Biochemist: An aspartate flanked by glycines sits in the site on our target, a CdiI immunity protein domain-containing protein from Cyanobacteriota. The binder is an antibody Fv, numbered sequentially along each chain.

The target sequence is: MTAFLEAFWHGEGIGDGGDLEEALQAYVEVKPDDDDWPAACAAEGAEPRIERFASFEAYLDNEDALEVIPVSAQMIVDALAQRSA

The starting design is: VH: EVQLLESGGGLVQPGGSLRLSCAASGFTFRTYFMSWVRQAPGKGLEWVSSISRRGSYSYYADSVKGRFTISRDNSKNTLYLQMNSLRAEDTAVYYCARIVYSGGPQGMIFDVWGQGTTVTVSS VL: QAVLTQPASLSASPGASASLTCTLRSGISVGSYHIYWYQQKPGSPPQYLLRYYSDSDKQQGSGVPSRFSGSKDASANAGILLISGLQSEDEADYYCMIWHDYSHVFGGGTKLTVL

Co-folded model of the target and the binder:
Amino acid sequence: MTAFLEAFWHGEGIGDGGDLEEALQAYVEVKPDDDDWPAACAAEGAEPRIERFASFEAYLDNEDALEVIPVSAQMIVDALAQRSA
Amino acid sequence: EVQLLESGGGLVQPGGSLRLSCAASGFTFRTYFMSWVRQAPGKGLEWVSSISRRGSYSYYADSVKGRFTISRDNSKNTLYLQMNSLRAEDTAVYYCARIVYSGGPQGMIFDVWGQGTTVTVSS
Amino acid sequence: QAVLTQPASLSASPGASASLTCTLRSGISVGSYHIYWYQQKPGSPPQYLLRYYSDSDKQQGSGVPSRFSGSKDASANAGILLISGLQSEDEADYYCMIWHDYSHVFGGGTKLTVL
Repeated sequence: MTAFLEAFWHGEGIGDGGDLEEALQAYVEVKPDDDDWPAACAAEGAEPRIERFASFEAYLDNEDALEVIPVSAQMIVDALAQRSA
Repeated sequence: EVQLLESGGGLVQPGGSLRLSCAASGFTFRTYFMSWVRQAPGKGLEWVSSISRRGSYSYYADSVKGRFTISRDNSKNTLYLQMNSLRAEDTAVYYCARIVYSGGPQGMIFDVWGQGTTVTVSS
Repeated sequence: QAVLTQPASLSASPGASASLTCTLRSGISVGSYHIYWYQQKPGSPPQYLLRYYSDSDKQQGSGVPSRFSGSKDASANAGILLISGLQSEDEADYYCMIWHDYSHVFGGGTKLTVL
């Protein structure tokens, strides 16, 4: 079974992936062009987090997340760096 | 205003292929699950396929598994359905639908639908 | 056996009530499912109406009149869409849906005629 990860920002799901690196790209993909995005994304009240589920089927069946991973500005910096040509 | 507009329907022979498109506007496309639902002439609704927000996961009705591929391009706000090995029973109006799906009790809602595009599979 | 069964047609008078059933097959229990309802008028795509799991866990679609409501009949293993105070614009096809076996499963639909 393949894990399913959902990325949240301001209390709403904004993306997903099969591992942490893939799910973190959700924050890169919503990035405004002109901002210092890692700090803006992780600002107070935004509360970016990733929830990991045992599988996509577990997510669709509303099973509890196995893990809740707070997303830091550094994690987004690292995700931006991995967004190469 | 929120809109979904399907295109790419037409007449095709059995065994042929067709690609449907759904152009989305008026909402943040990349943050929604999307779906295709079809309706054969004079018949009821049949779910075809759905895809997650970034396209990392997709799932299919048994009747189309292995023949149809759902995909999306979030930079173009467009949903796709590649239909291969078409059969007469695939003849239907194909609707693009937005899913409100957050893993909570409000998930699984097809809240916005397009007007549909017609696929006819006939010799 | 179909997962969801709906009667093909139902007729009712203006001002009356219509009770549309969505029966789950044997082996699965209506008590375990969120029941979703959709309305489709001729020549138009479907529109979401409401979802019912229990009286404390339900949701009305945006702009859907309160005369549309959901319930369950456990002895019949069925979800119920109740439409009270029937109006001529309620004449439509009505579909129920559940999440089952990793699929969005629709019933066959009921054509409601308001005479």

Structural biologist: That residue is target Asp16. Nothing here is measured: the structures and all effects on binding are computed. I mark binder residues VH or VL, and compare each variant with the incumbent, the best design so far.

Biochemist: What does VH p.Ser52Phe do in CDR-H2?

Structural biologist: It is predicted to bind far worse. VH Ser52 hydrogen-bonds to target Asp16, whereas the phenylalanine cannot be placed reliably. The ring may simply lack room, though an uncertain structure cannot establish that.

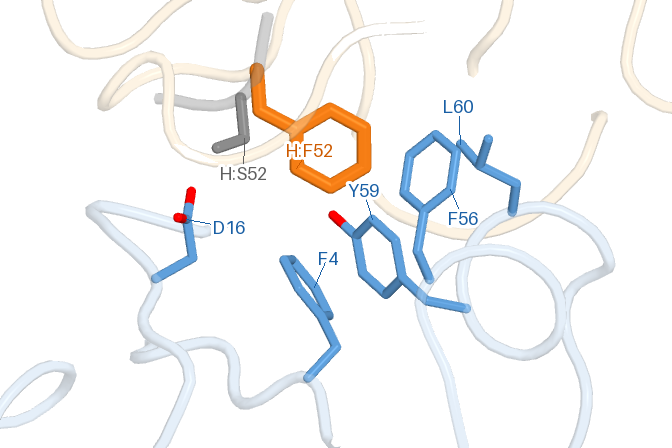
VH p.Ser52Phe, with the old side chain gray, the new one orange, and target residues including Phe4, Asp16 and Phe56 blue. Throughout, dashed lines are the polar contacts of just the one model drawn; the description keeps to bonds found in a majority of the models.

Biochemist: And VH p.Arg54Ser, in the same loop?

Structural biologist: The calculation strongly favors it, and it becomes the incumbent. The arginine lies against target Gly15, forms a salt bridge with Glu29 and hydrogen-bonds to the backbones of Asp16 and Glu22. Serine instead nestles against Asp16, bonding through both backbone and side chain. I infer that a compact hydroxyl suits this spot better than a long cation, despite the acidic surroundings.

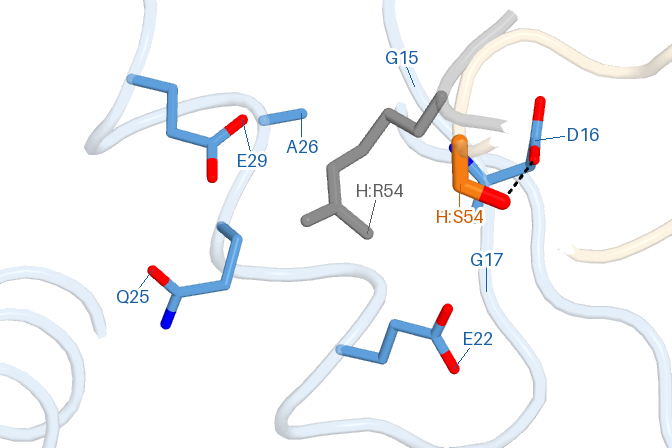
VH p.Arg54Ser with target residues including Gly15, Asp16, Glu22 and Glu29.

Biochemist: How does VH p.Pro105Trp fare in CDR-H3?

Structural biologist: Predicted binding is about the same, so proline stays. Proline rests on target Tyr59; tryptophan meets target Asn62 instead, and VH Met108 also loses touch with that tyrosine. The extra bulk seems only to exchange contacts.

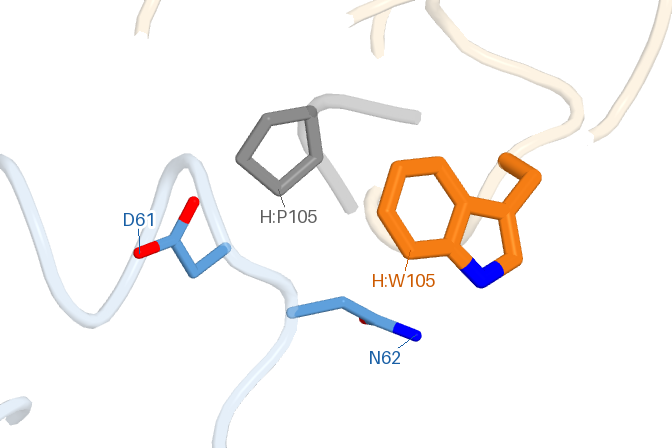
VH p.Pro105Trp near target Asp61 and Asn62, with the old binder laid onto the new pose.

Biochemist: What about removing a CDR-H2 side chain with VH p.Arg53Gly?

Structural biologist: That variant is predicted to bind more weakly. VH Arg53 runs along the target strand from Gly13 to Asp16 and makes salt bridges with Glu6 and Asp16. Glycine keeps only the backbone hydrogen bond to Asp16. Some packing on target Tyr59 and Leu60 also goes, and new contacts from CDR-H1 apparently fail to compensate.

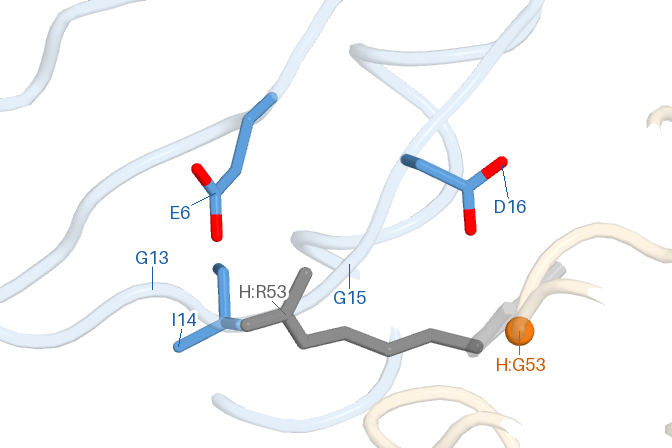
VH p.Arg53Gly beside target Glu6 and Gly13 through Asp16.

Biochemist: Suppose the round combines VH p.Arg53Thr/p.Tyr59Lys, both in CDR-H2.

Structural biologist: The pair is disfavored by the calculation. Threonine hydrogen-bonds to target Asp16 but gives up the arginine's salt bridges and strand packing. VH Lys59 keeps the tyrosine's contacts with target Phe56 and Leu60 and adds a salt bridge to Glu57. This round alone cannot separate their effects.

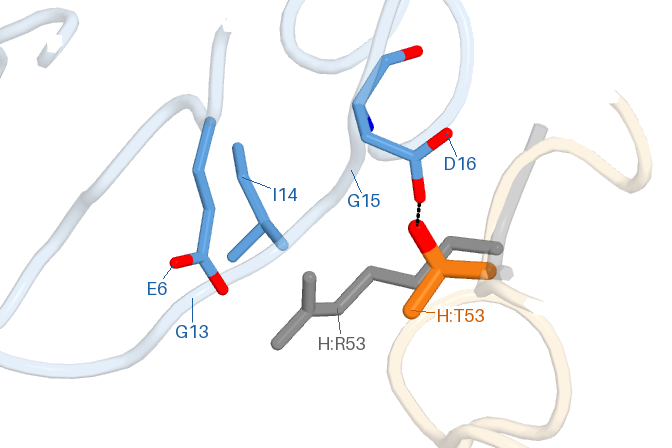
VH p.Arg53Thr with target Glu6 and Gly13 through Asp16.

Biochemist: What happens with VH p.Ser54Asp?

Structural biologist: Much weaker binding is predicted. Where serine bonds to target Asp16, aspartate puts a negative charge close to both Asp16 and Glu22. VH Ser52 and VH Ser56 also lose their respective hydrogen bonds to those acids, so repulsion probably unsettles the neighboring loop residues too.

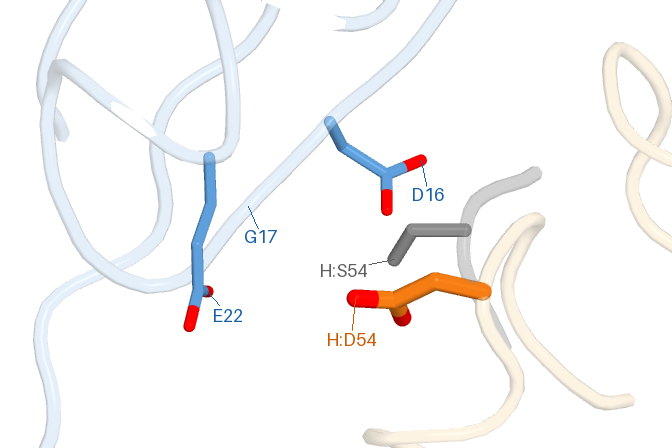
VH p.Ser54Asp near target Asp16, Gly17 and Glu22.

Biochemist: And in CDR-L3, VL p.Tyr102Leu?

Structural biologist: The calculation has no clear preference, and the incumbent stands. The tyrosine contacts target Leu60 and Asp61 and hydrogen-bonds to the latter, while leucine leans on target Glu57. That hydrogen bond appears dispensable.

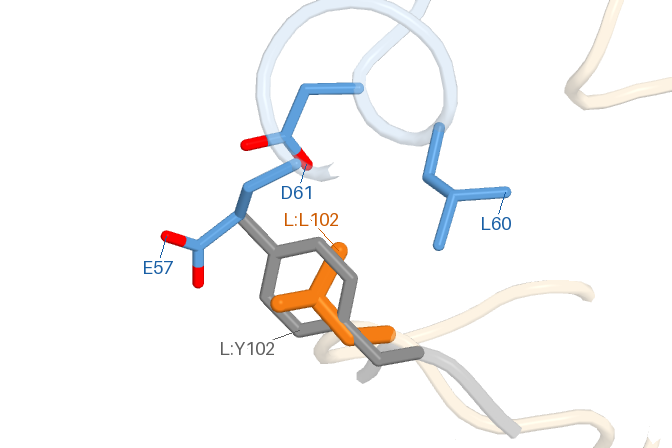
VL p.Tyr102Leu with target Glu57, Leu60 and Asp61.

Biochemist: How about VH p.Ser52Arg?

Structural biologist: It is heavily disfavored by the calculation. The serine's hydrogen bond to target Asp16 is given up, and no dependable arrangement emerges for the arginine. Taken with phenylalanine, this suggests a size limit that a complementary charge cannot overcome.

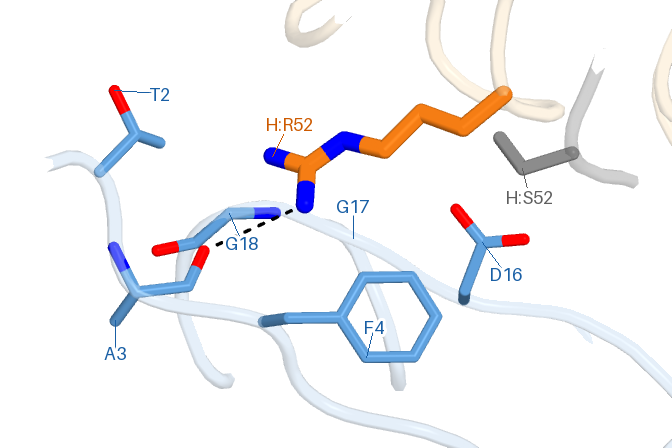
VH p.Ser52Arg with target Thr2 through Phe4 and Asp16 through Gly18.

Biochemist: What does VH p.Arg53Thr do by itself?

Structural biologist: Alone, it is predicted to bind far worse. Threonine again bonds to target Asp16 without replacing the salt bridges or the packing along the strand. Since the earlier pair suffers less, VH Lys59 seems to soften the loss, perhaps through target Glu57. Its value alongside VH Arg53 is unknown.

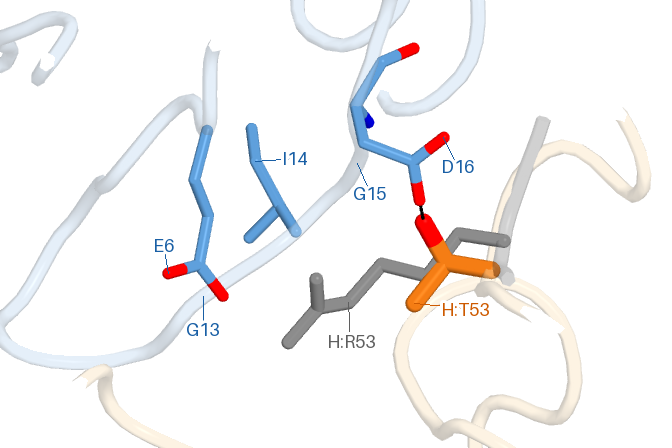
VH p.Arg53Thr beside target Glu6, Gly13, Ile14, Gly15 and Asp16.

Biochemist: Does VH p.Gly104Tyr in CDR-H3 change anything?

Structural biologist: Predicted binding hardly moves, so glycine is kept. Neither residue makes a lasting contact with the target, which presumably leaves the ring little to contribute.

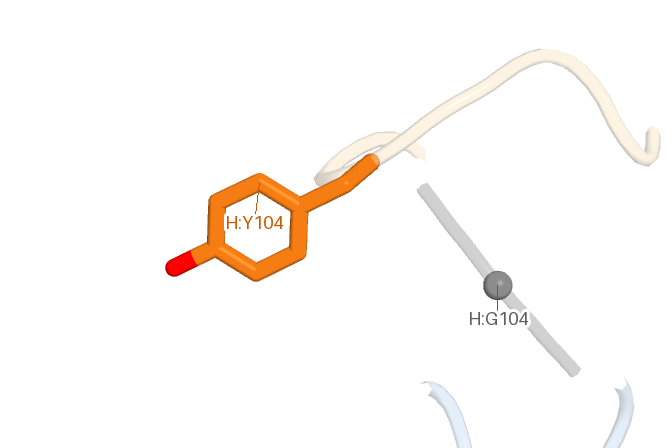
VH p.Gly104Tyr, with the old binder laid onto the new pose and no target residue near enough to draw.

Biochemist: What about a mutation in each chain, VH p.Ser54His/VL p.Tyr102Leu?

Structural biologist: Together they are predicted to bind much more weakly. Histidine only grazes target Gly15, Asp16 and Glu29, losing the serine's hydrogen bonds, and VH Arg53 slips off target Ile14. The leucine again trades target Leu60 and Asp61 for Glu57. Because that mutation is roughly neutral alone, histidine is the likely cause.

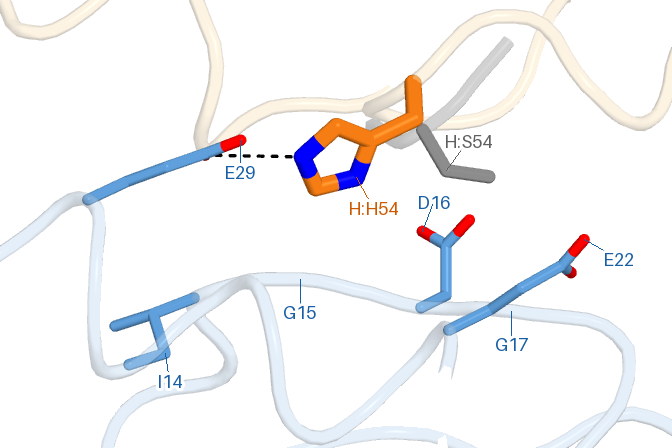
VH p.Ser54His with target Ile14 through Gly17, Glu22 and Glu29.

Biochemist: And VH p.Ser54Lys?

Structural biologist: The calculation disfavors it. Lysine forms a salt bridge with target Glu22 and bonds to the backbone of Asp16, but the serine's close fit is gone. VH Ser52 and the VH Arg53 backbone lose hydrogen bonds to Asp16, as VH Ser56 does to Glu22. The new charge pair seems a poor return for that network.

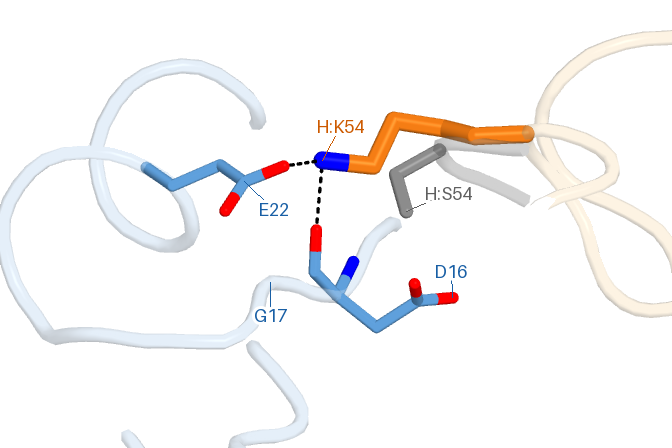
VH p.Ser54Lys near target Asp16, Gly17 and Glu22.

Biochemist: Further along CDR-H2, how does VH p.Ser56His do?

Structural biologist: It is predicted to bind about equally well, and serine remains. Both residues hydrogen-bond to target Glu22. Histidine also presses against it, while small gains and losses elsewhere may cancel. This position evidently has room for a ring.

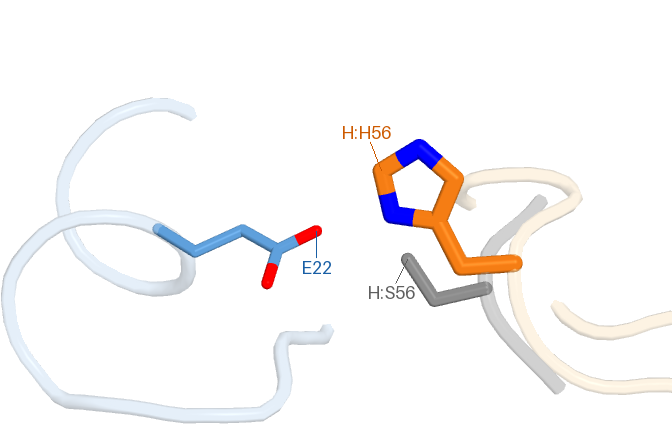
VH p.Ser56His beside target Glu22.

Biochemist: And next door, VH p.Tyr57Thr?

Structural biologist: Worse binding is predicted. The tyrosine spreads across target Thr2, Phe4, Gly17, Gly18 and Phe56 and hydrogen-bonds to the Ala3 backbone. Threonine reaches only the phenylalanines. Glycines leave the backbone exposed, and a broad, flat ring probably covers such a surface better.

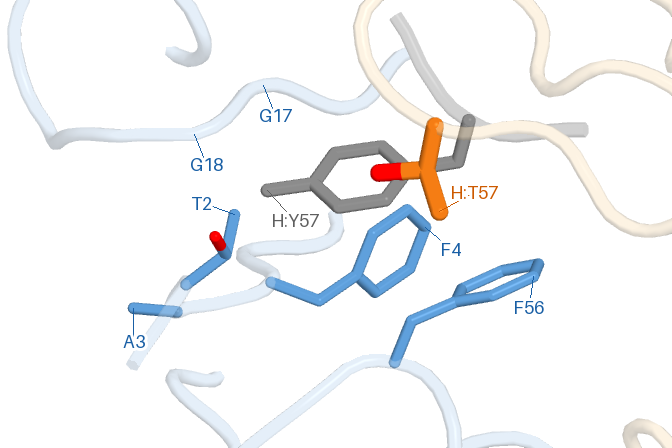
VH p.Tyr57Thr with target Thr2, Ala3, Phe4, Gly17, Gly18 and Phe56.

Biochemist: What of an uncharged amide, VH p.Ser54Gln?

Structural biologist: Glutamine is predicted to bind more weakly. It preserves the backbone hydrogen bond and the packing at target Asp16, but lacks the serine's side-chain bond. That points to the short hydroxyl itself as useful, beyond merely being neutral.

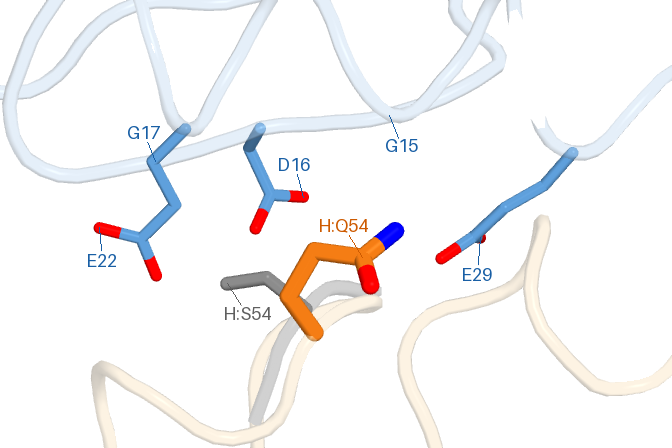
VH p.Ser54Gln with target Gly15 through Gly17, Glu22 and Glu29.

Biochemist: In CDR-H1, what does VH p.Thr28Leu give?

Structural biologist: Essentially a tie in the calculation, so it is not carried forward. Threonine has no persistent target contact in the incumbent, and leucine merely brushes target Val30, apparently too lightly to matter.

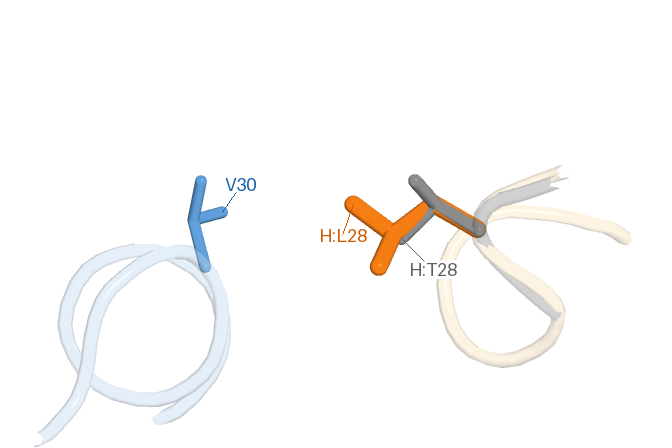
VH p.Thr28Leu near target Val30.

Biochemist: How about VH p.Tyr101Phe in CDR-H3?

Structural biologist: This one is predicted to bind more tightly and becomes the incumbent. Tyrosine skims target Glu6 and Tyr59, and phenylalanine skims only Tyr59. VH Gln106 gains a hydrogen bond to the target Leu60 backbone, while VH Tyr57, Pro105 and Met108 shed some packing. The contacts do not clearly explain the gain, though removing a poorly partnered hydroxyl might help.

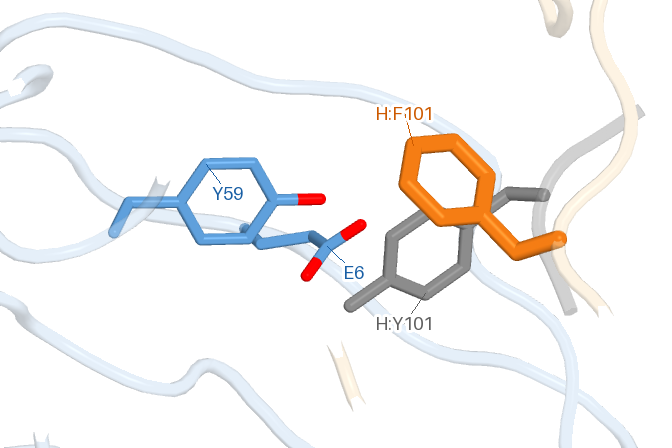
VH p.Tyr101Phe with target Glu6 and Tyr59.

Biochemist: And VH p.Tyr57Phe/p.Pro105His?

Structural biologist: The pair is predicted to bind better, and both mutations are kept. VH Phe57 gives up hydrogen bonds to the target Ala3 and Gly18 backbones, but still covers Phe4, Gly17 and Phe56 and adds packing against Thr2 and Gly18. VH Pro105 rests on target Asn62 in the outgoing incumbent. Histidine there lies against target Phe53 and Tyr59, bonds to the Tyr59 backbone, and uses its own backbone to bond to Asn62. Meanwhile, VH Tyr59 loses packing and VL Trp99 a hydrogen bond at target Leu60. Neither mutation appears alone, so neither can take the credit.

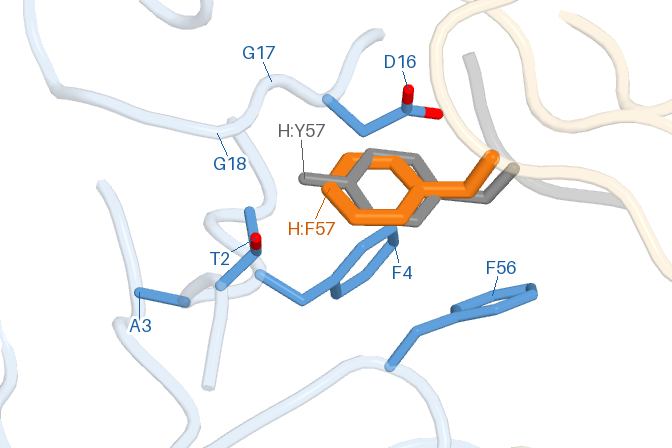
VH p.Tyr57Phe with target residues including Thr2, Phe4, Gly17, Gly18 and Phe56.

Biochemist: Which design comes out best overall?

Structural biologist: The one carrying VH p.Arg54Ser/p.Tyr57Phe/p.Tyr101Phe/p.Pro105His, with VL unchanged. It is predicted to bind far better than the start, and its interface is modelled with confidence.

Its sequence is: VH: EVQLLESGGGLVQPGGSLRLSCAASGFTFRTYFMSWVRQAPGKGLEWVSSISRSGSFSYYADSVKGRFTISRDNSKNTLYLQMNSLRAEDTAVYYCARIVFSGGHQGMIFDVWGQGTTVTVSS VL: QAVLTQPASLSASPGASASLTCTLRSGISVGSYHIYWYQQKPGSPPQYLLRYYSDSDKQQGSGVPSRFSGSKDASANAGILLISGLQSEDEADYYCMIWHDYSHVFGGGTKLTVL

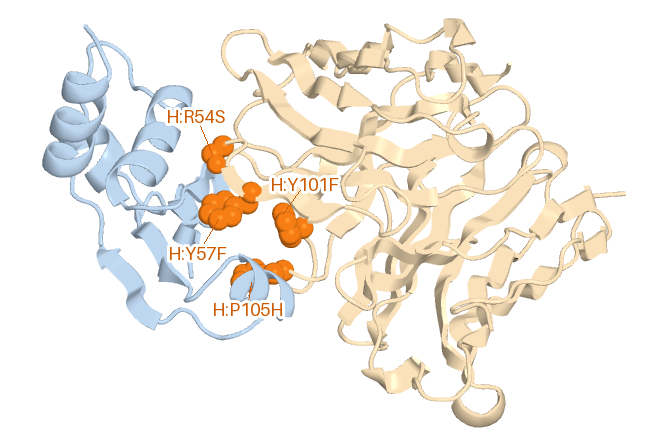
The whole final complex, with the target pale blue, the binder pale orange and the side chains that differ from the start as orange spheres.

Biochemist: So what does this target want from a binder?

Structural biologist: The predictions favor a CDR-H2 fitted closely around target Asp16. That means small hydroxyl side chains at VH 52 and 54, with an arginine between them that follows the strand and pairs with target Glu6 and Asp16. They also favor an aromatic ring at VH 57 over target Phe4, Phe56 and the nearby glycines. Near target Tyr59, they prefer phenylalanine to tyrosine at VH 101, and favor histidine at VH 105 at least in company with VH Phe57.

VH 28, 56 and 104 and VL 102 tolerate the replacements tried, without predicted gain. The things to avoid are bulk at VH 52, a larger or charged residue at VH 54, and a short side chain at VH 53 or 57. Although the site is acidic, a positive charge seems to pay only where it fits without disturbing the hydrogen bonds around target Asp16.